Interviewer: The target is a DUF4222 domain-containing protein from Enterobacteriaceae: MINVTGCQIHDGGTRRVWFFNDNSQVVELMNVPLRQRLKFYNASNNTIRTKDVQAEMKRAIERFKKLRGIK

The starting antibody Fv, numbered sequentially along each chain, is: VH: QITLKESGPTLVKPTQTLTLTCTVSGFSLTSSEIHWIRQPPGKALEWLGVIYDNDNKYYNAAFMSRLTITKDNSKNQVVLTMNNMDPVDTATYYCARSSEDVSAFDYWGQGTLVTVSS VL: DIQMTQSPSSLSASVGDRVTITCKASQDIDQFLAWYQQKPGKAPKLLIYDADTRFTGVPDRFSGSGYGTDFTFTISSLQPEDIATYFCQQSENEPLTFGQGTKLEIK

Predicted complex (target, then binder):
């Protein structure tokens, strides 16, 4: 099961990076005209285009947010 | 039910300032973004800018020098102000909402045609 | 600015036909593309976002595909009520930009 292990905020709050137990990442672009522009990267830093994998990663982010009380 | 409606003058003279009001219902401005988008007759849509729930604003650089977007959460209103109007600014002006779950404009106002002429 | 170029600019098709419209971005926009329907005198309606995801309530005859720079919008079986102008919109980078539109008519 893929799970979030942490997140970091970068670039003065314009970027949030979610780290996963398999060394994949999701980059969340903050403070942009349309929210929820998520970019998905595997452990080799290549773009993940598979929608089922992207959805699983989003669910893992939401589980982590609920567990930690994060917005 | 979610609605947006643009209101304001439909005829403006060159050099005058346009002020349009977007009145929203069925959702809160404290949790949504409102965009302004215009469509010149027979032409593509042009994105003008956005105001966020936290009052952050982003403007299209082509209009930034004469464009202001403000809001009043208690009145459910977002206001577009555009200075120094010119006949090329004749267009239908829309306000539109973006959703946190949908990276697109999911609800639009009906639009208001603004004609700029002498 | 990211330029969005649609093909064709207009087309005429019969009820029941499969209709395909393409949209090309001037640079990589990942999956950040939406498709809208606009009928004369009306505001646009969202059909597809994130290149291939149907918005709530949109009939399944409408679909999208693509990633990067080349995107396709398809109506699998054209209906009379589908007469409209269709256009794409990118949200990868500011300013948000729209295709010029494709006018769809029934033969």
């Amino acid at each position: 099961m893929i799970n979030v292990t942490g997140c970091q905020i970068h670039d003065g709050g314009t970027r949030r990076v979610w780290f996963f137990n398999d060394n994949s990442q999701v980059v969340e672009l903050m403070n942009v005209p349309l929210r929820q522009r998520l970019k998905f990267y595997n452990a080799s830093n290549n773009t993940i285009r598979t929608k089922d994998v992207q959805a699983e990663m989003k669910r893992a982010i939401e589980r982590f947010k609920k567990l930690r009380g994060i917005k | 039910q979610i609605t947006l409606k643009e209101s304001g003058p439909t005829l403006v003279k060159p050099t005058q300032t346009l002020t349009l009001t977007c009145t929203v219902s069925g959702f809160s401005l404290t949790s949504s973004e409102i965009h302004w988008i215009r469509q010149p007759p027979g032409k593509a849509l042009e994105w003008l800018g956005v105001i966020y729930d936290n009052d952050n604003k982003y403007y299209n650089a082509a209009f930034m020098s004469r464009l202001t977007i403000t809001k009043d959460n208690s009145k459910n209103q977002v206001v577009l102000t555009m200075n120094n109007m010119d006949p090329v600014d004749t267009a239908t002006y829309y306000c539109a909402r973006s959703s946190e779950d949908v990276s697109a404009f999911d609800y639009w106002g009906q639009g208001t045609l603004v004609t700029v002429s002498s | 600015d990211i330029q969005m170029t649609q093909s064709p600019s207009s087309l005429s098709a019969s009820v029941g036909d499969r209709v395909t419209i393409t949209c090309k971005a001037s640079q990589d926009i990942d999956q950040f593309l939406a498709w809208y329907q606009q009928k004369p005198g009306k505001a646009p309606k969202l059909l597809i976002y994130d290149a291939d995801t149907r918005f709530t309530g949109v009939p399944d005859r409408f679909s999208g595909s693509g990633y990067g720079t080349d995107f396709t919008f398809t109506i699998s079986s054209l209906q009379p009520e589908d007469i409209a102008t269709y256009f794409c919109q990118q949200s990868e980078n500011e300013p948000l930009t729209f295709g010029q539109g494709t006018k769809l008519e029934i033969k």

Designer: All structures and binding effects here are predicted from computer models, not measured.

Interviewer: How would you characterise the impact of light-chain glutamate 92 to tyrosine, in CDR-L3, on the bound state?

Designer: The bound state is predicted to be destabilised. Glu92 forms a salt bridge with target Lys39, and its backbone hydrogen-bonds to target Arg37. The variant has no reliable pose, but a neutral ring cannot keep that salt bridge, which may explain the loss. Glu92 stays.

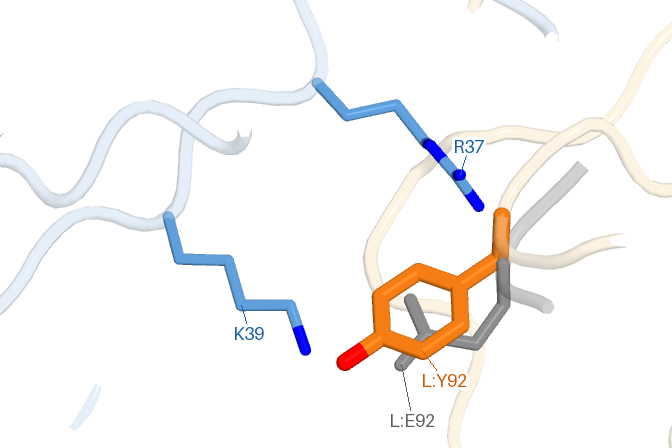
Light-chain glutamate 92 to tyrosine, laid onto the earlier pose, with the old side chain gray, the new one orange, and target Arg37 and Lys39 blue. Throughout, dashed lines are the polar contacts of just the one model drawn; a bond that most other predictions lack is treated as absent in the text.

Interviewer: Does the design with light-chain aspartate 50 to tryptophan, in CDR-L2, bind less well than the working design?

Designer: Yes, it is predicted to bind less well, so Asp50 stays. Its backbone hydrogen-bonds to target Lys51. Tryptophan's contacts are uncertain, though a bulky neutral ring plausibly suits this basic neighbourhood less than a small acid does.

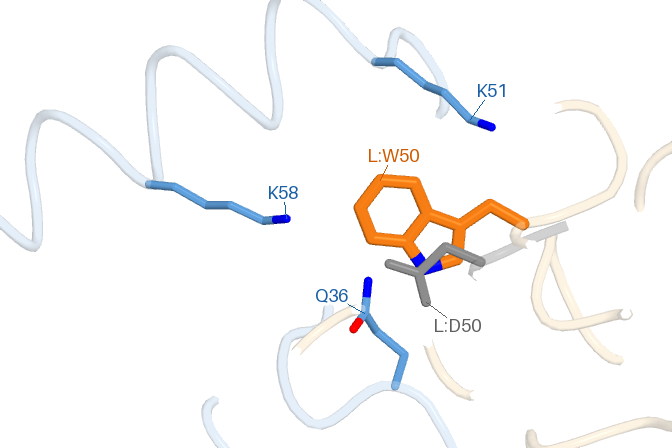
Light-chain aspartate 50 to tryptophan, with target Gln36, Lys51 and Lys58.

Interviewer: Assess whether heavy-chain aspartate 53 to leucine, in CDR-H2, damages binding.

Designer: It does; predicted binding suffers, and the mutation is dropped. Asp53 forms a salt bridge with target Arg35. Leucine cannot be placed with confidence, so I can only infer that it gives up the charge pairing without offering the arginine enough in return.

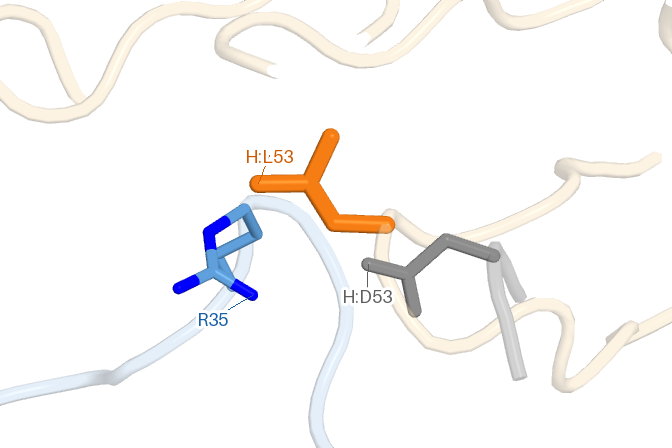
Heavy-chain aspartate 53 to leucine, with target Arg35.

Interviewer: Does heavy-chain glutamate 33 to aspartate, in CDR-H1, undermine what the working design does well?

Designer: No, it roughly keeps pace in the predictions. Glu33 lies against target Arg35 and forms a salt bridge with it. The shorter aspartate keeps the bridge but loses the packing, while heavy-chain Tyr58 gains contact with target Pro33, and heavy-chain Glu100 with target Gln36. Either acid seems to serve, and with no clear gain, Glu33 stays.

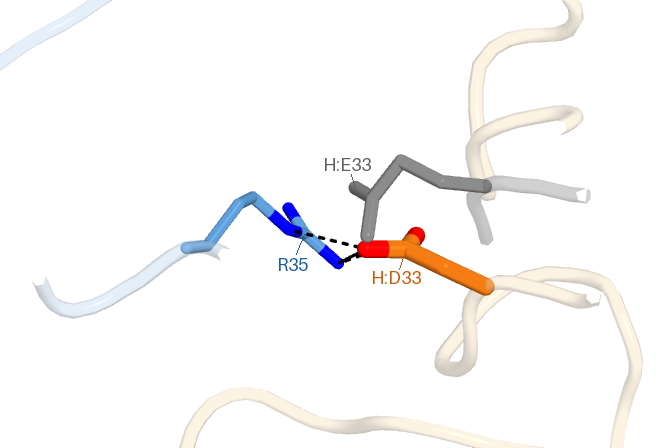
Heavy-chain glutamate 33 to aspartate, with target Arg35.

Interviewer: What does light-chain serine 91 to asparagine, in CDR-L3, do to the bound state?

Designer: It destabilises the modelled complex, so Ser91 is kept. The serine rests against target Leu34, and its backbone hydrogen-bonds to target Arg37. Asparagine may be too large for that space, although there is no dependable pose to confirm it.

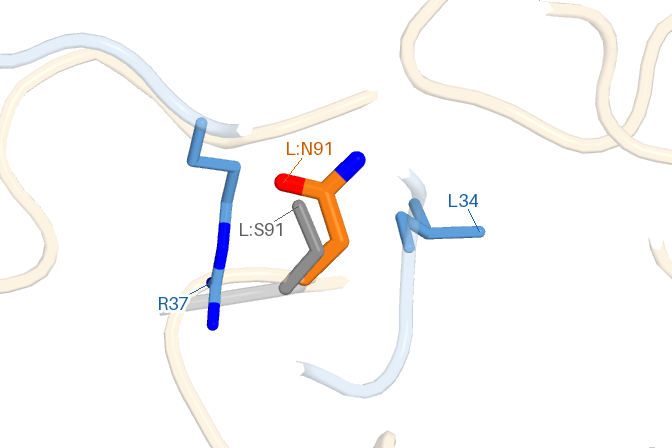
Light-chain serine 91 to asparagine, with target Leu34 and Arg37.

Interviewer: With heavy-chain serine 103 to threonine, in CDR-H3, does the antibody bind less well?

Designer: Yes, weaker binding is predicted, and Ser103 stays. The serine only grazes target Leu34, and threonine's position is unresolved. The extra methyl group might crowd the loop, but the contacts don't explain this result.

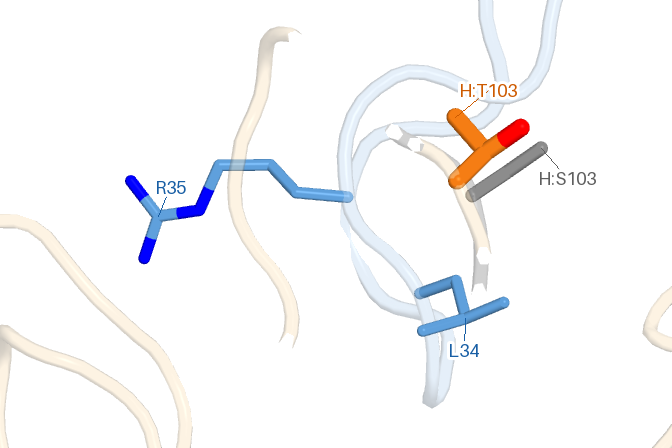
Heavy-chain serine 103 to threonine, with target Leu34 and Arg35.

Interviewer: Assess whether light-chain aspartate 52 to tryptophan, in CDR-L2, harms binding.

Designer: It does; binding is expected to suffer. Asp52 makes a salt bridge with target Lys51. No trustworthy arrangement emerges for tryptophan, but it removes the negative charge facing that lysine, which is a likely cost. The starting sequence remains the working design.

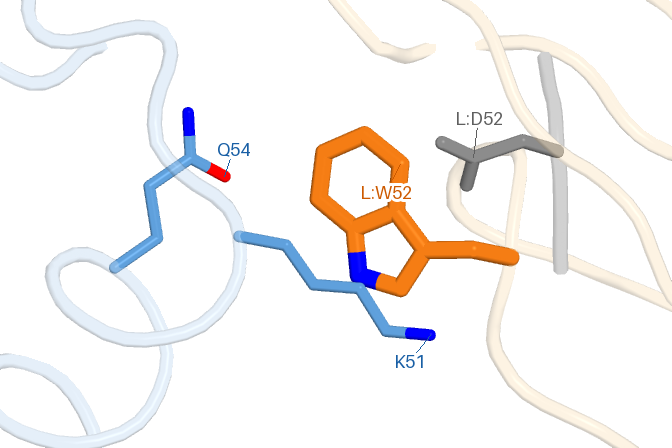
Light-chain aspartate 52 to tryptophan, with target Lys51 and Gln54.

Interviewer: Does heavy-chain aspartate 53 to tyrosine undermine the working design?

Designer: No, it builds on it, with better predicted binding. The salt bridge to target Arg35 gives way to tyrosine packing against the same residue. An aromatic ring can lie along an arginine's flat, charged end in a way leucine cannot, which may be why the two replacements differ.

Elsewhere, heavy-chain Ser103 gains a hydrogen bond to the backbone of target Arg35, heavy-chain Glu100 meets target Gln36, and light-chain Asp52 settles against target Lys51. Heavy-chain Phe105 loses contact with target Leu34. Tyr53 joins the working design.

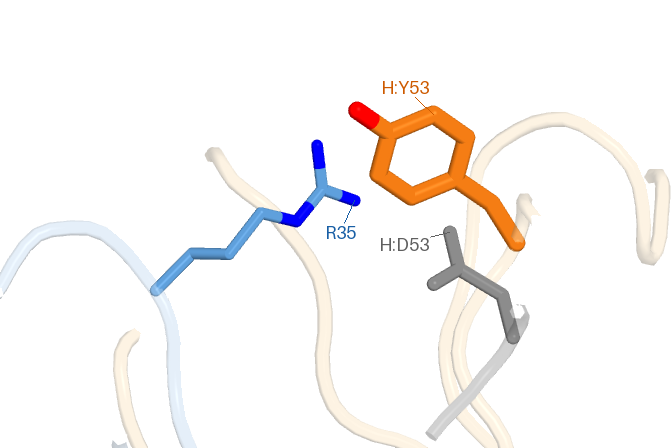
Heavy-chain aspartate 53 to tyrosine, with target Arg35.

Interviewer: How would you characterise the impact of light-chain serine 91 to aspartate?

Designer: The bound state is predicted to be greatly destabilised. In the working design, Ser91 touches target Leu34 and hydrogen-bonds to target Arg37. Aspartate's contacts are unknown, but burying a charge beside a leucine could cost more than the nearby arginine repays. Taken with asparagine, this suggests a site for a small, neutral side chain. Ser91 stays.

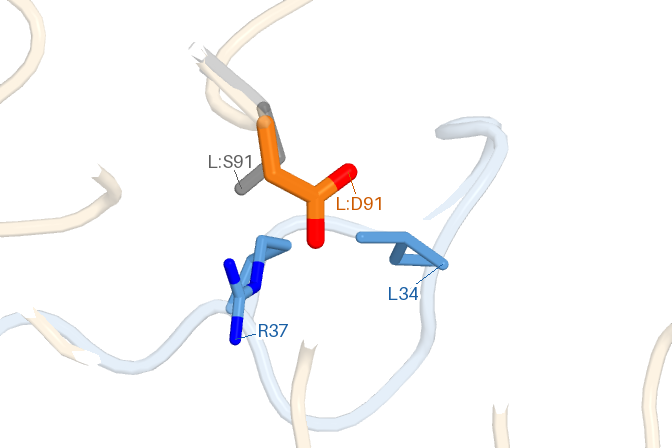
Light-chain serine 91 to aspartate, laid onto the earlier pose, with target Leu34 and Arg37.

Interviewer: Does the design with heavy-chain tyrosine 53 to arginine bind less well than the working design?

Designer: Yes, far less well by prediction, so Tyr53 remains. The mutation removes the ring lying against target Arg35 and introduces a positive charge near it. Repulsion is a reasonable inference, though the variant yields no convincing pose.

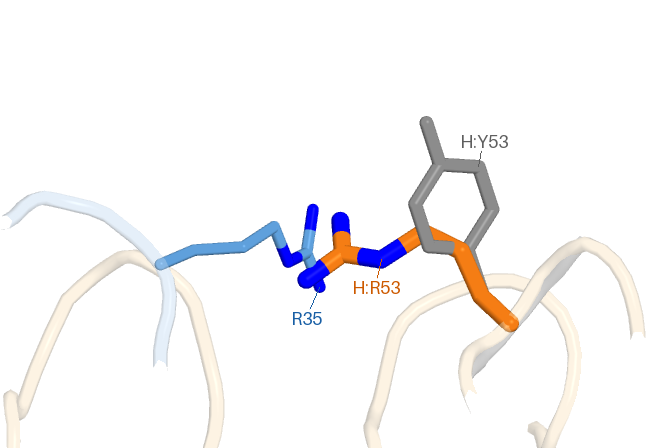
Heavy-chain tyrosine 53 to arginine, laid onto the earlier pose, with target Arg35.

Interviewer: Assess whether heavy-chain tyrosine 52 to tryptophan, in CDR-H2, damages binding.

Designer: It doesn't; predicted binding improves. Tyr52 hydrogen-bonds to the backbone of target Val32 and lies against target Pro33 and Arg35. Tryptophan shifts the hydrogen bond to the backbone of target Pro33 and extends the packing to target Leu34. Its broader ring probably covers this partly hydrophobic loop more fully.

Heavy-chain Tyr58 also gains contact with target Pro33, while light-chain Asp52 and Leu96 lose their packing against target Lys51 and Leu34, respectively. Trp52 is carried forward.

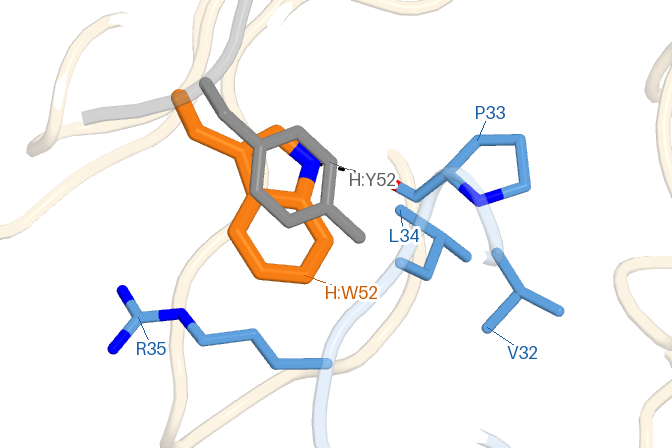
Heavy-chain tyrosine 52 to tryptophan, with target Val32, Pro33, Leu34 and Arg35.

Interviewer: Does light-chain aspartate 52 to lysine undermine what the working design does well?

Designer: Yes, the predictions say it undermines it severely. The salt bridge with target Lys51 is replaced by a hydrogen bond from the new residue's backbone. Heavy-chain Ser103 also loses a hydrogen bond to target Arg37, though light-chain Leu96 regains target Leu34. Reversing the charge probably turns attraction into repulsion, and like the tryptophan result here, that argues for an acid. Light-chain Asp52 stays.

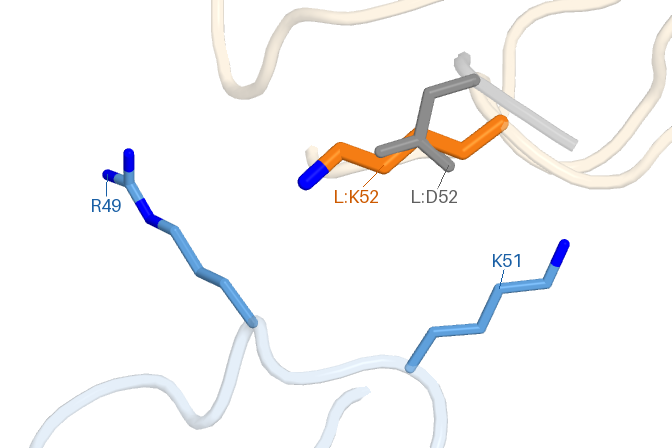
Light-chain aspartate 52 to lysine, with target Arg49 and Lys51.

Interviewer: How does light-chain asparagine 93 to serine, in CDR-L3, affect the bound state?

Designer: The bound state is predicted to be stabilised, and Ser93 enters the working design. Asn93 has no consistent contact with the target, and serine merely brushes target Val32. The contacts don't account for the gain; perhaps the smaller residue helps the loop sit comfortably.

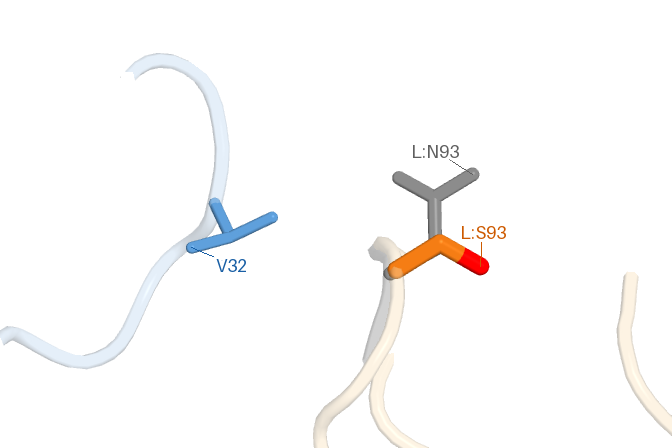
Light-chain asparagine 93 to serine, with target Val32.

Interviewer: With light-chain phenylalanine 32 to tyrosine, in CDR-L1, does the antibody bind less well?

Designer: Yes, its computed binding is far worse. Phe32 lies against target Arg37, Leu38 and Lys39. Tyrosine still touches the arginine and lysine, but trades packing against the leucine for a hydrogen bond to its backbone.

Other light-chain contacts appear: a salt bridge from Asp30 to target Lys39, a hydrogen bond from the Ser91 backbone to target Arg37, and Leu96 against target Leu34. However, light-chain Asp50 loses the salt bridge it makes with target Arg37 in the working design. Accommodating the hydroxyl may disturb interactions worth more than those it adds. Phe32 stays.

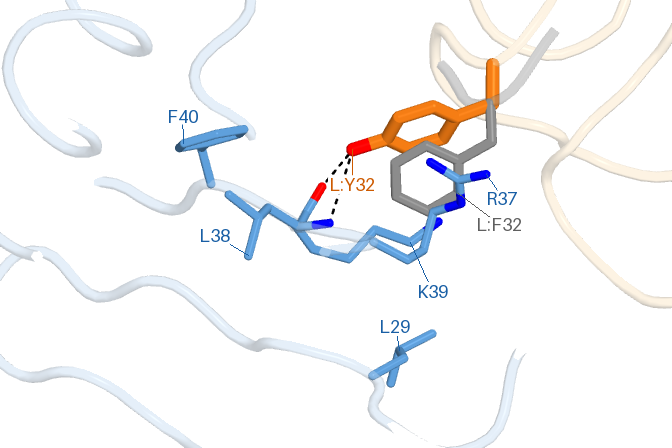
Light-chain phenylalanine 32 to tyrosine, with target Leu29, Arg37, Leu38, Lys39 and Phe40.

Interviewer: Assess whether light-chain aspartate 50 to serine damages binding.

Designer: It does; modelled binding suffers. Serine keeps the hydrogen bond from its backbone to target Lys51 but loses the salt bridge with target Arg37, and light-chain Ser91 loses its hydrogen bond to that arginine too. Light-chain Gln31 gains a hydrogen bond to target Lys51 and light-chain Leu96 touches target Leu34, apparently without compensating. Since both small and large neutral replacements fare worse, the charge probably matters. Asp50 stays.

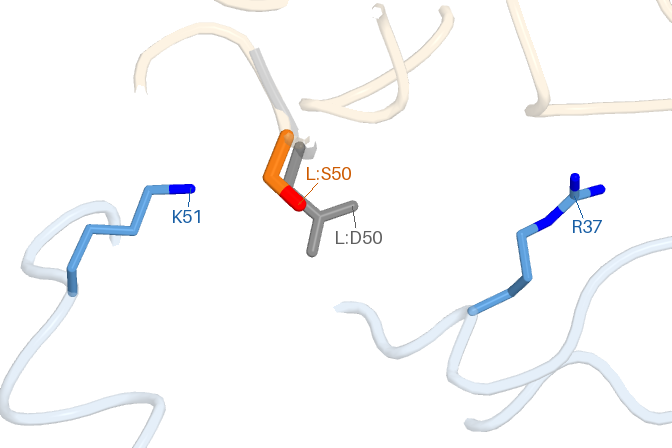
Light-chain aspartate 50 to serine, with target Arg37 and Lys51.

Interviewer: Which design comes out best overall?

Designer: The one combining heavy-chain aspartate 53 to tyrosine, heavy-chain tyrosine 52 to tryptophan and light-chain asparagine 93 to serine. It is predicted to bind far better than the start, with a confidently modelled interface.

Its sequence is: VH: QITLKESGPTLVKPTQTLTLTCTVSGFSLTSSEIHWIRQPPGKALEWLGVIWYNDNKYYNAAFMSRLTITKDNSKNQVVLTMNNMDPVDTATYYCARSSEDVSAFDYWGQGTLVTVSS VL: DIQMTQSPSSLSASVGDRVTITCKASQDIDQFLAWYQQKPGKAPKLLIYDADTRFTGVPDRFSGSGYGTDFTFTISSLQPEDIATYFCQQSESEPLTFGQGTKLEIK

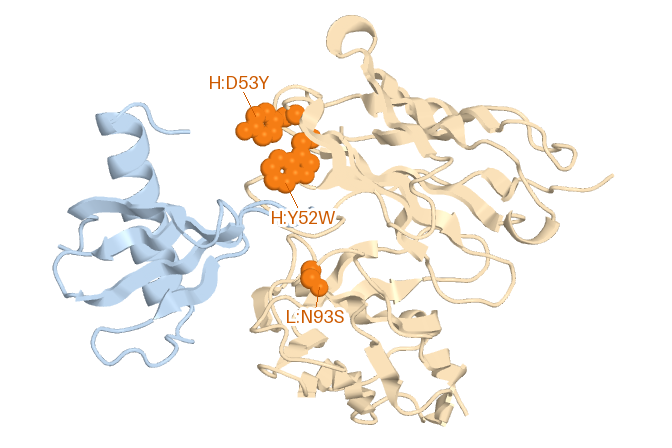
The whole final complex, with the target pale blue, the antibody pale orange and the side chains that differ from the start as orange spheres.

Interviewer: What does this target want from a binder?

Designer: The predictions favour aromatic cover for the target loop from Pro33 to Arg35: tryptophan at heavy-chain 52 and tyrosine at heavy-chain 53, with either acid at heavy-chain 33 pairing with target Arg35. On the light chain, they favour acids at 50, 52 and 92, facing target Arg37, Lys51 and Lys39, respectively, and phenylalanine at 32. Serine is preferred at light-chain 91 and 93 and heavy-chain 103, though the reasons are less certain.

They argue most strongly against positive charges facing target Arg35 or Lys51, aspartate at light-chain 91 and an added hydroxyl at light-chain 32. They also discourage leucine at heavy-chain 53 and trading those light-chain acids for neutral residues, even aromatic ones.